The starting design is a 116-residue nanobody that rests all three of its binding loops on a largely helical face of ribonuclease VapC from Caulobacter. The structures here are modeled, so read every effect on binding as a prediction, not a measurement.

Target sequence: MVVDSSAIYAIIAGEPEREQLSDVLDAASRAWVSAATLTECVVVMLGKKTPGDPVAILERFIRIYRLKVVPVDEAQWRLAAEALSRFGKGRHPARLNYGDSFSYALARSLDAPLLFKGDDFAHTDIRPAL

Starting binder sequence: QVQLQESGGGLVQPGGSLRLSCAASGDVDDIIIVGWYRQSPGKQRELVATINIFGETEHVYSVKGRFTISRENAKNAWYLQMNSLKPEDTGVYYCHAIDLRPRSSWGQGTQVTVSS

A model of the two together, with the target as the first chain:
């Protein structure tokens, strides 16, 4: 399965959905995350004005859940651009943003389900992991 | 795993103040939420306040404006500042932690008594 920033943030921030998301992620035989998705998580966490180090938190998260970090390649770039054209905010009920497009692209490239929270992927062609 | 130890409870008059402390040991870098809970005699343990690793806090309505949860950086310690104490605040106060795995850990509790 591929993990979106929305699921990572929900677990780290201790949101109500954290236990269900954690259980699904821990049970997965293989879990991937885009390097771009991890950078998006840093941007979100820096916006929270936390005294904690976002990189250190994400490194522990990756270790605990055994995530494989995947670089963004040319095929993923083209899939992300296609997704933004089809499902982008203001164009489609899905309302995909820039960060979402990399989780989408990785999930499409691996033909894998996506673990996410919220509605941004609900009206796309991605298989939900939850 | 995380171990938690509360301190700072005691007897106080109505309108008084107390500061509860929670010291954590063990895998403290994995903690994502700390909360204070209280249990009055004959009642269920209830949430009082929480703080996450980003410093975002939530307080239940009955203590909002009177109690403040906080974290001391670099000491793995959390506090509950309790002001304008009322008899209904009487109970055993517990520190609670949730980690990234997630696992739940509880302290032993500290007694708070608000009485004339």

Numbering runs sequentially along each chain, with no antibody scheme. In the binder's CDR1, D29 makes a backbone hydrogen bond to target R60 and D30 forms a salt bridge with it, while I32 and I33 lie against target I12 and G14, respectively. In CDR2, I53 also meets target I12, E56 pairs with target K48, and F54 sits among target Y9, I12, A13, M45, K48 and T50. In CDR3, L100 touches target I12 and I64 and makes a backbone hydrogen bond to Y65, while R101 reaches target S22 and I64. This design is the current lead as the rounds begin.

What would you expect from I33V in the binder's CDR1? Expect roughly unchanged binding. Valine is isoleucine less one carbon, and it still rests against G14 in a target loop. The extra carbon seems to add little, and the current lead stays as it is.

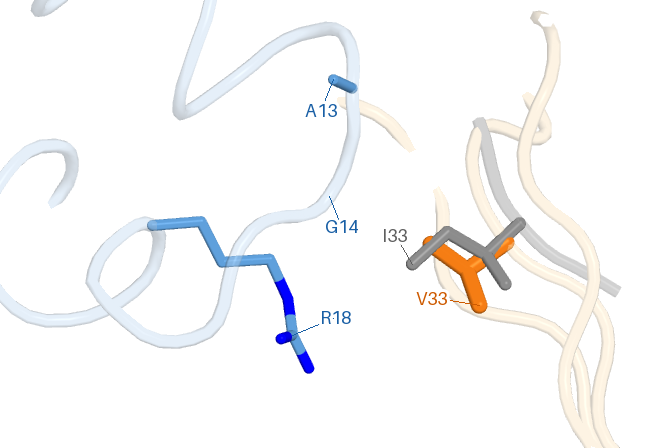
I33V near target A13, G14 and R18, with the old side chain gray, the new one orange and target residues blue. These views use one predicted model apiece and draw its polar contacts as dashes; only those that persist from model to model count as bonds in the text.

Is there any binding penalty from L100I in CDR3? Yes, a penalty is predicted. The backbone hydrogen bond to target Y65 survives, but the side chain trades target I12 and I64 for F61. Isoleucine matches leucine in size and branches closer to the backbone, which suggests that shape matters on this greasy helical surface. L100 stays.

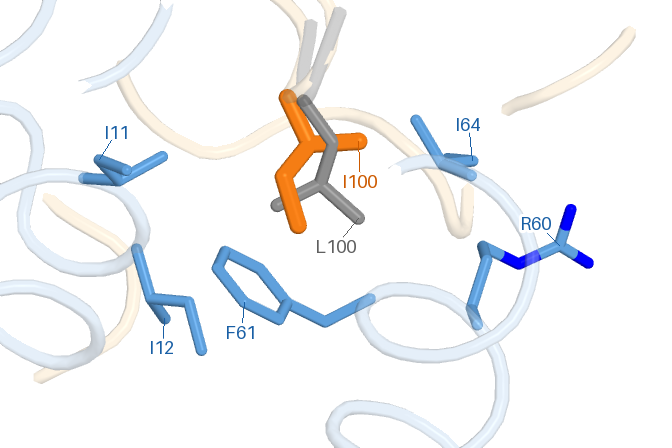
L100I beside target I11, I12, R60, F61 and I64.

Would I53L + L100E hurt the binder's grip? Yes, it is predicted to weaken binding greatly. In the current lead both residues touch target I12, but the variant cannot be placed reliably, so it has no new contacts to read. Putting a carboxylate against the target's hydrophobic I12 and I64 is a plausible cause, though this round cannot separate the edits. Neither is kept.

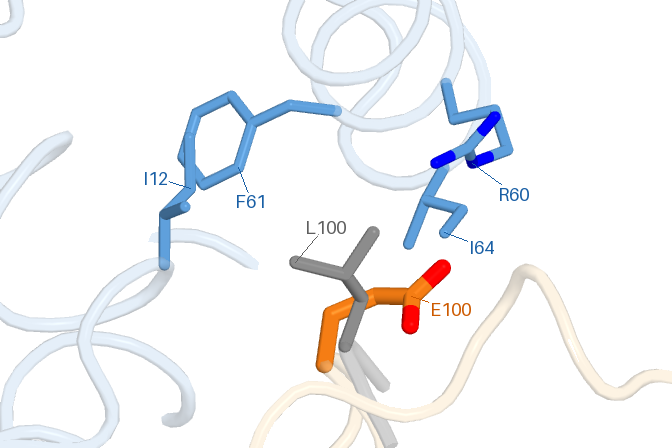
L100E, with the variant laid onto the earlier design's pose, near target I12, R60, F61 and I64.

Would I32L in CDR1 make a stronger or a weaker candidate? Weaker, the prediction says. Leucine still meets target I12, but nearby contacts change: binder D29 loses its backbone hydrogen bond to target R60, and binder L100 leaves target I12 for R60 and F61. The different branching may unsettle the surrounding fit, and I32 remains.

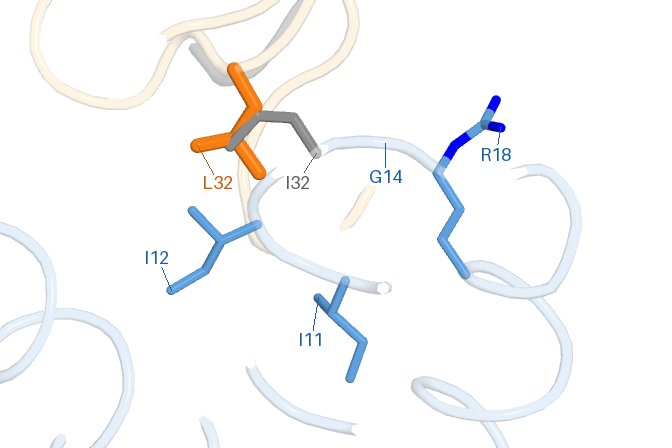
I32L beside target I11, I12, G14 and R18.

Can F54A + R101Y be regarded as beneficial? No, the pair is predicted to make little difference. Alanine only grazes target Y9 and A13 where the ring made broad contact, and tyrosine keeps target I64 but drops the backbone hydrogen bond to S22.

The whole binder also shifts. It loses the links from its D29, I53 and E56 to target R60, I12 and K48, respectively. In exchange, binder D30 settles against target R60, binder I32 reaches target G14, and binder N52 hydrogen-bonds to that glycine's backbone. These gains may offset the losses, so the result does not show that the ring is dispensable in the original pose. The current lead is unchanged.

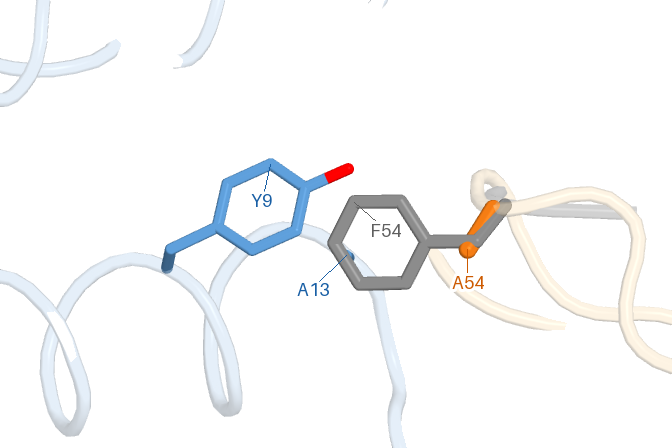
F54A, with the old binder laid onto the new pose, near target Y9 and A13.

Is I98V in CDR3 tolerated without loss of affinity? Yes, and predicted affinity even improves. Both isoleucine and the smaller valine merely brush target R18, so the contacts do not explain the gain. I98V is carried forward into the current lead.

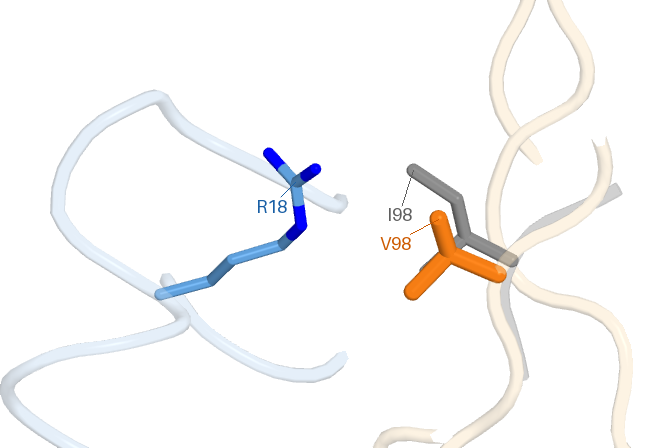
I98V beside target R18.

What would you expect if I32Q were applied next? Expect much weaker binding. Isoleucine lies against target I12, whereas glutamine hardly reaches it. Binder F54 also loses the contact with target P51 and the backbone hydrogen bond to T50 that it has in the current lead, and simply rests on T50. A polar amide is probably a poor partner for target I12, and since leucine also fell short, both shape and hydrophobicity seem to count. I32 stays.

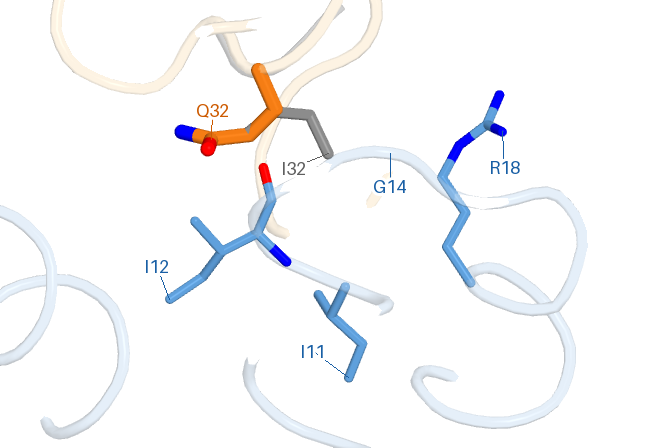
I32Q beside target I11, I12, G14 and R18.

Does L100W carry a binding penalty? Yes, a large one is predicted. Tryptophan keeps leucine's contacts with target I12, I64 and Y65 and adds I57, R60 and F61. However, binder I32 comes off target I12, and binder F54 changes its contacts as in the previous round. The bulky ring may win its extra surface at the expense of the other loops. It is not kept.

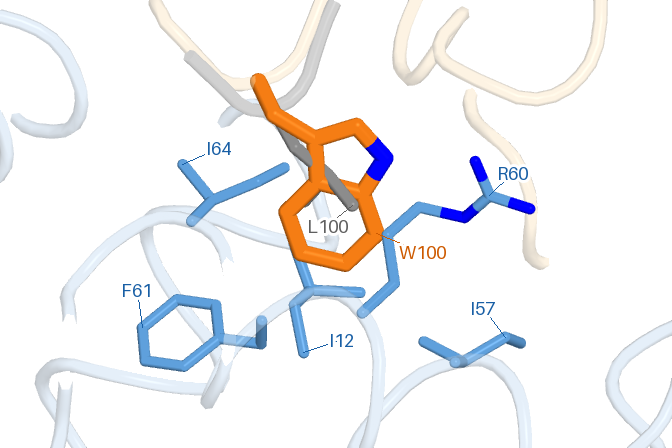
L100W among target I12, I57, R60, F61 and I64.

Would E56Q in CDR2 loosen the binder's hold? Yes, binding is expected to weaken. The neutral amide gives up the salt bridge to target K48 and hydrogen-bonds to target Y9. Binder F54 again loses target P51 and its hydrogen bond to T50, while binder D29 gains a salt bridge with target R60. The net loss suggests that a negative charge facing the lysine is valuable, and E56 remains.

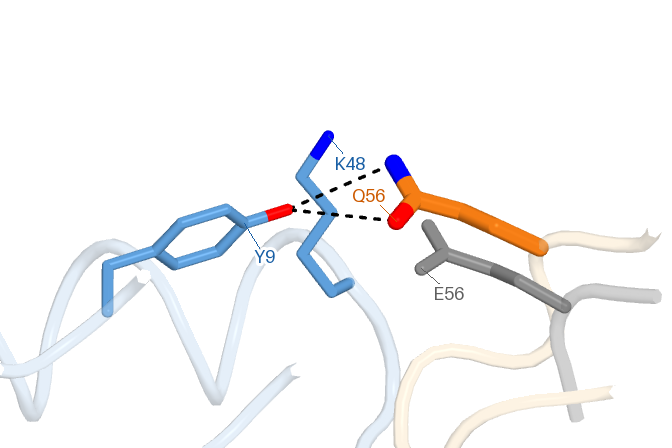
E56Q with target Y9 and K48.

Would D29N + F54L be a stronger or a weaker candidate? Much weaker, by prediction. Asparagine preserves the backbone hydrogen bond to target R60 but removes a negative charge near it. Leucine still touches target Y9, I12, A13, M45 and T50, yet loses K48, P51 and the backbone hydrogen bond to T50. Binder I32 and L100 both leave target I12, and new links from binder I53 to target I57 and binder E56 to target Y9 apparently fail to compensate. Either edit could be responsible, and both are dropped.

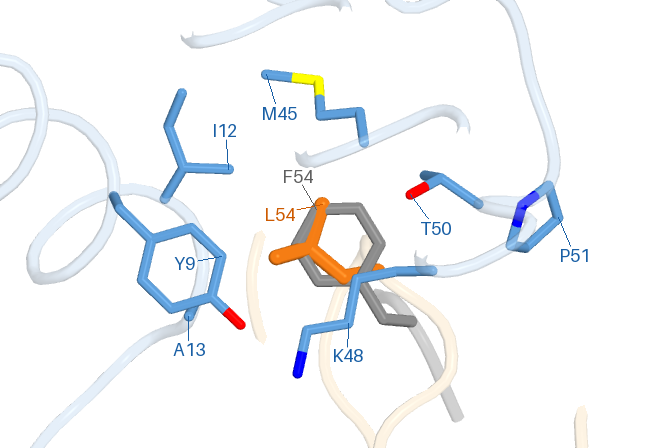
F54L among target Y9, I12, A13, M45, K48, T50 and P51.

Can N52S + F54L be counted as a help in engaging the target? No, it is predicted to be highly detrimental. In the current lead, N52 hydrogen-bonds to the backbone of target A13, next to the patch that F54 covers. The variant has no dependable pose to compare. Serine may be too short for that bond, and leucine lacks the ring's flat face. F54L is common to this loss and the previous one, but neither isolates it. The current lead stands.

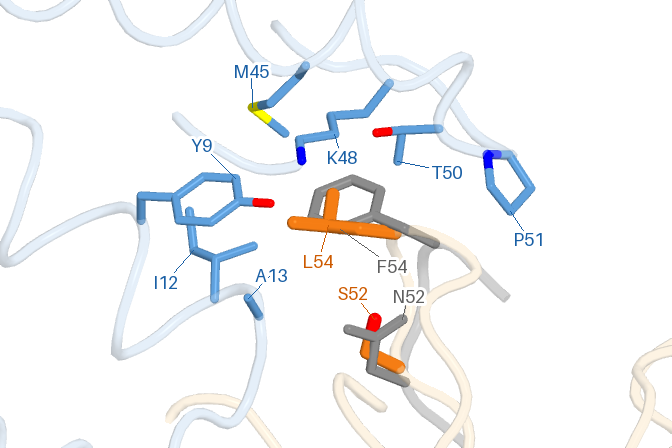
N52S + F54L near target Y9, I12, A13, M45, K48, T50 and P51.

Does CDR3 tolerate P102V without losing affinity? Yes, and the computed affinity rises. Proline touches only target S22, while valine extends along that helix to R18 and E19. Charged residues have hydrocarbon stems that a small branched side chain can lean on, and removing proline may also free the loop. Binder L100 loses target I12, so that particular contact appears expendable. P102V joins I98V in the current lead.

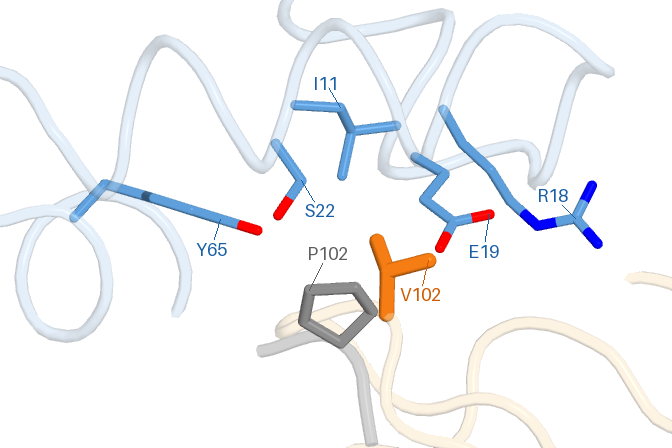
P102V beside target I11, R18, E19, S22 and Y65.

What would you expect from L100E on its own? Expect far weaker binding. Leucine rests on target I64 and makes its backbone hydrogen bond to Y65, but with glutamate the binder finds no trustworthy placement. This edit is therefore damaging even without I53L, probably because burying a charge against a hydrophobic patch is costly. L100 stays.

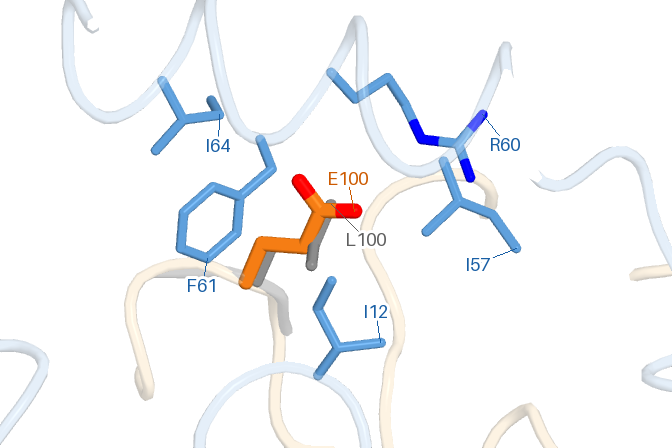
L100E near target I12, I57, R60, F61 and I64.

Any binding penalty from I33L + G55D? None; the prediction is a bonus. Binder I33 only skims target G14 by now, and leucine lightly touches both G14 and R18. In CDR2, glycine had no consistent partner, whereas aspartate lies against target T50, and binder E56 now presses against target K48. A closer fit to that target loop may explain the gain, though neither edit can be credited alone. Both enter the current lead.

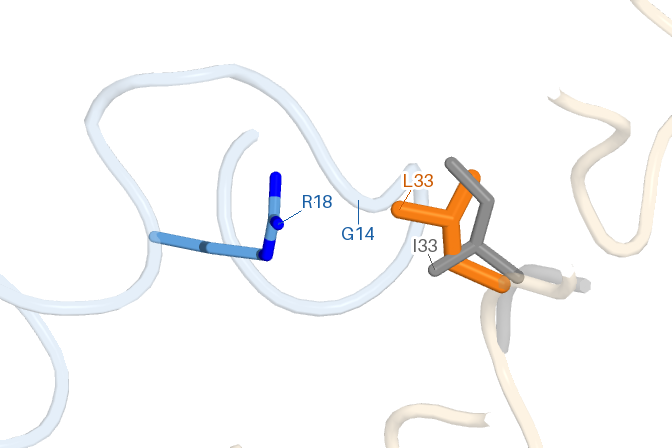
I33L beside target G14 and R18.

Would V102T hurt the binder's grip? No, predicted binding holds steady. Threonine has nearly valine's shape and keeps target R18, E19 and S22, while binder L100 picks up target R60. This polar stretch of helix seems to accept a hydroxyl as readily as a methyl. With no clear gain, V102 remains.

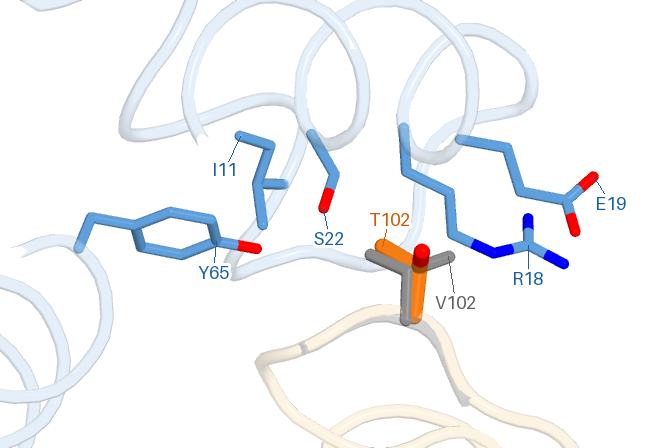
V102T beside target I11, R18, E19, S22 and Y65.

Would L33W + F54S make a stronger or a weaker binder? Far weaker, as modeled. Tryptophan sits more fully on target G14 than leucine did, while serine replaces the ring's broad contact with hydrogen bonds to target Y9 and T50. Binder N52 gains contact with target A13, and binder I53 with target I12 and T50, but binder D55 and E56 no longer press on target T50 and K48. Losing the ring may be costly here, although alanine was tolerated alongside R101Y in a shifted pose, and tryptophan's bulk could also contribute. Neither edit is kept.

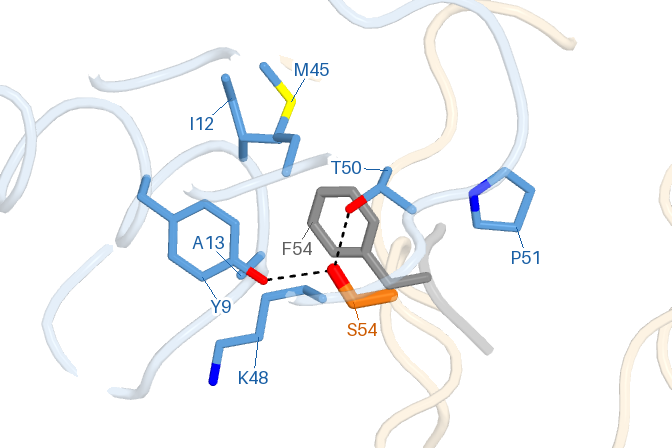
F54S among target Y9, I12, A13, M45, K48, T50 and P51.

The best design overall carries I33L + G55D + I98V + P102V. It is predicted to bind far better than the start, and its interface is modeled with confidence.

Final binder sequence: QVQLQESGGGLVQPGGSLRLSCAASGDVDDIILVGWYRQSPGKQRELVATINIFDETEHVYSVKGRFTISRENAKNAWYLQMNSLKPEDTGVYYCHAVDLRVRSSWGQGTQVTVSS

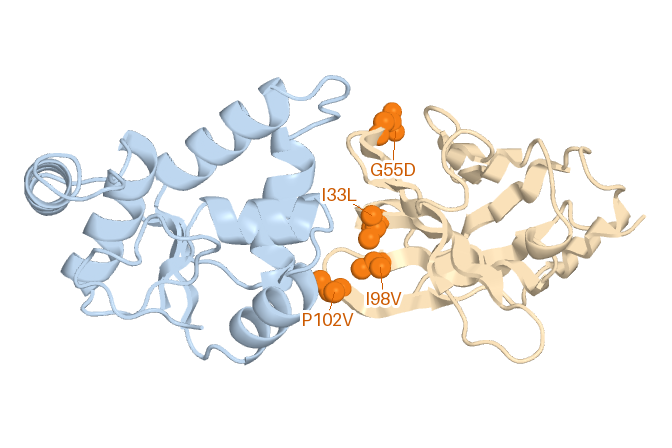
The whole final complex, with the target pale blue, the binder pale orange and the side chains that differ from the start as orange spheres.

Against this target, the predictions favor closely fitted hydrophobic side chains flanked by complementary charges. Binder position 32 does best with isoleucine against target I12, and position 100 with leucine against target I57 and I64. Phenylalanine is the best-supported choice at position 54, spanning the target from Y9 and A13 to M45 and P51, though it was only ever changed along with another residue. Around these, binder D30, E56 and R101 form salt bridges with target R60, K48 and D26, respectively, and binder N52 bonds to the backbone of target A13. Of those polar residues only E56 was edited alone, and its charge appears worth keeping.

The predictions also favor a small branched side chain, valine or threonine, at binder position 102, valine at 98, and L33 together with D55. They argue against glutamine or leucine at 32, against glutamate, tryptophan or isoleucine at 100, and against assuming that a side chain which touches more of the target makes a better binder.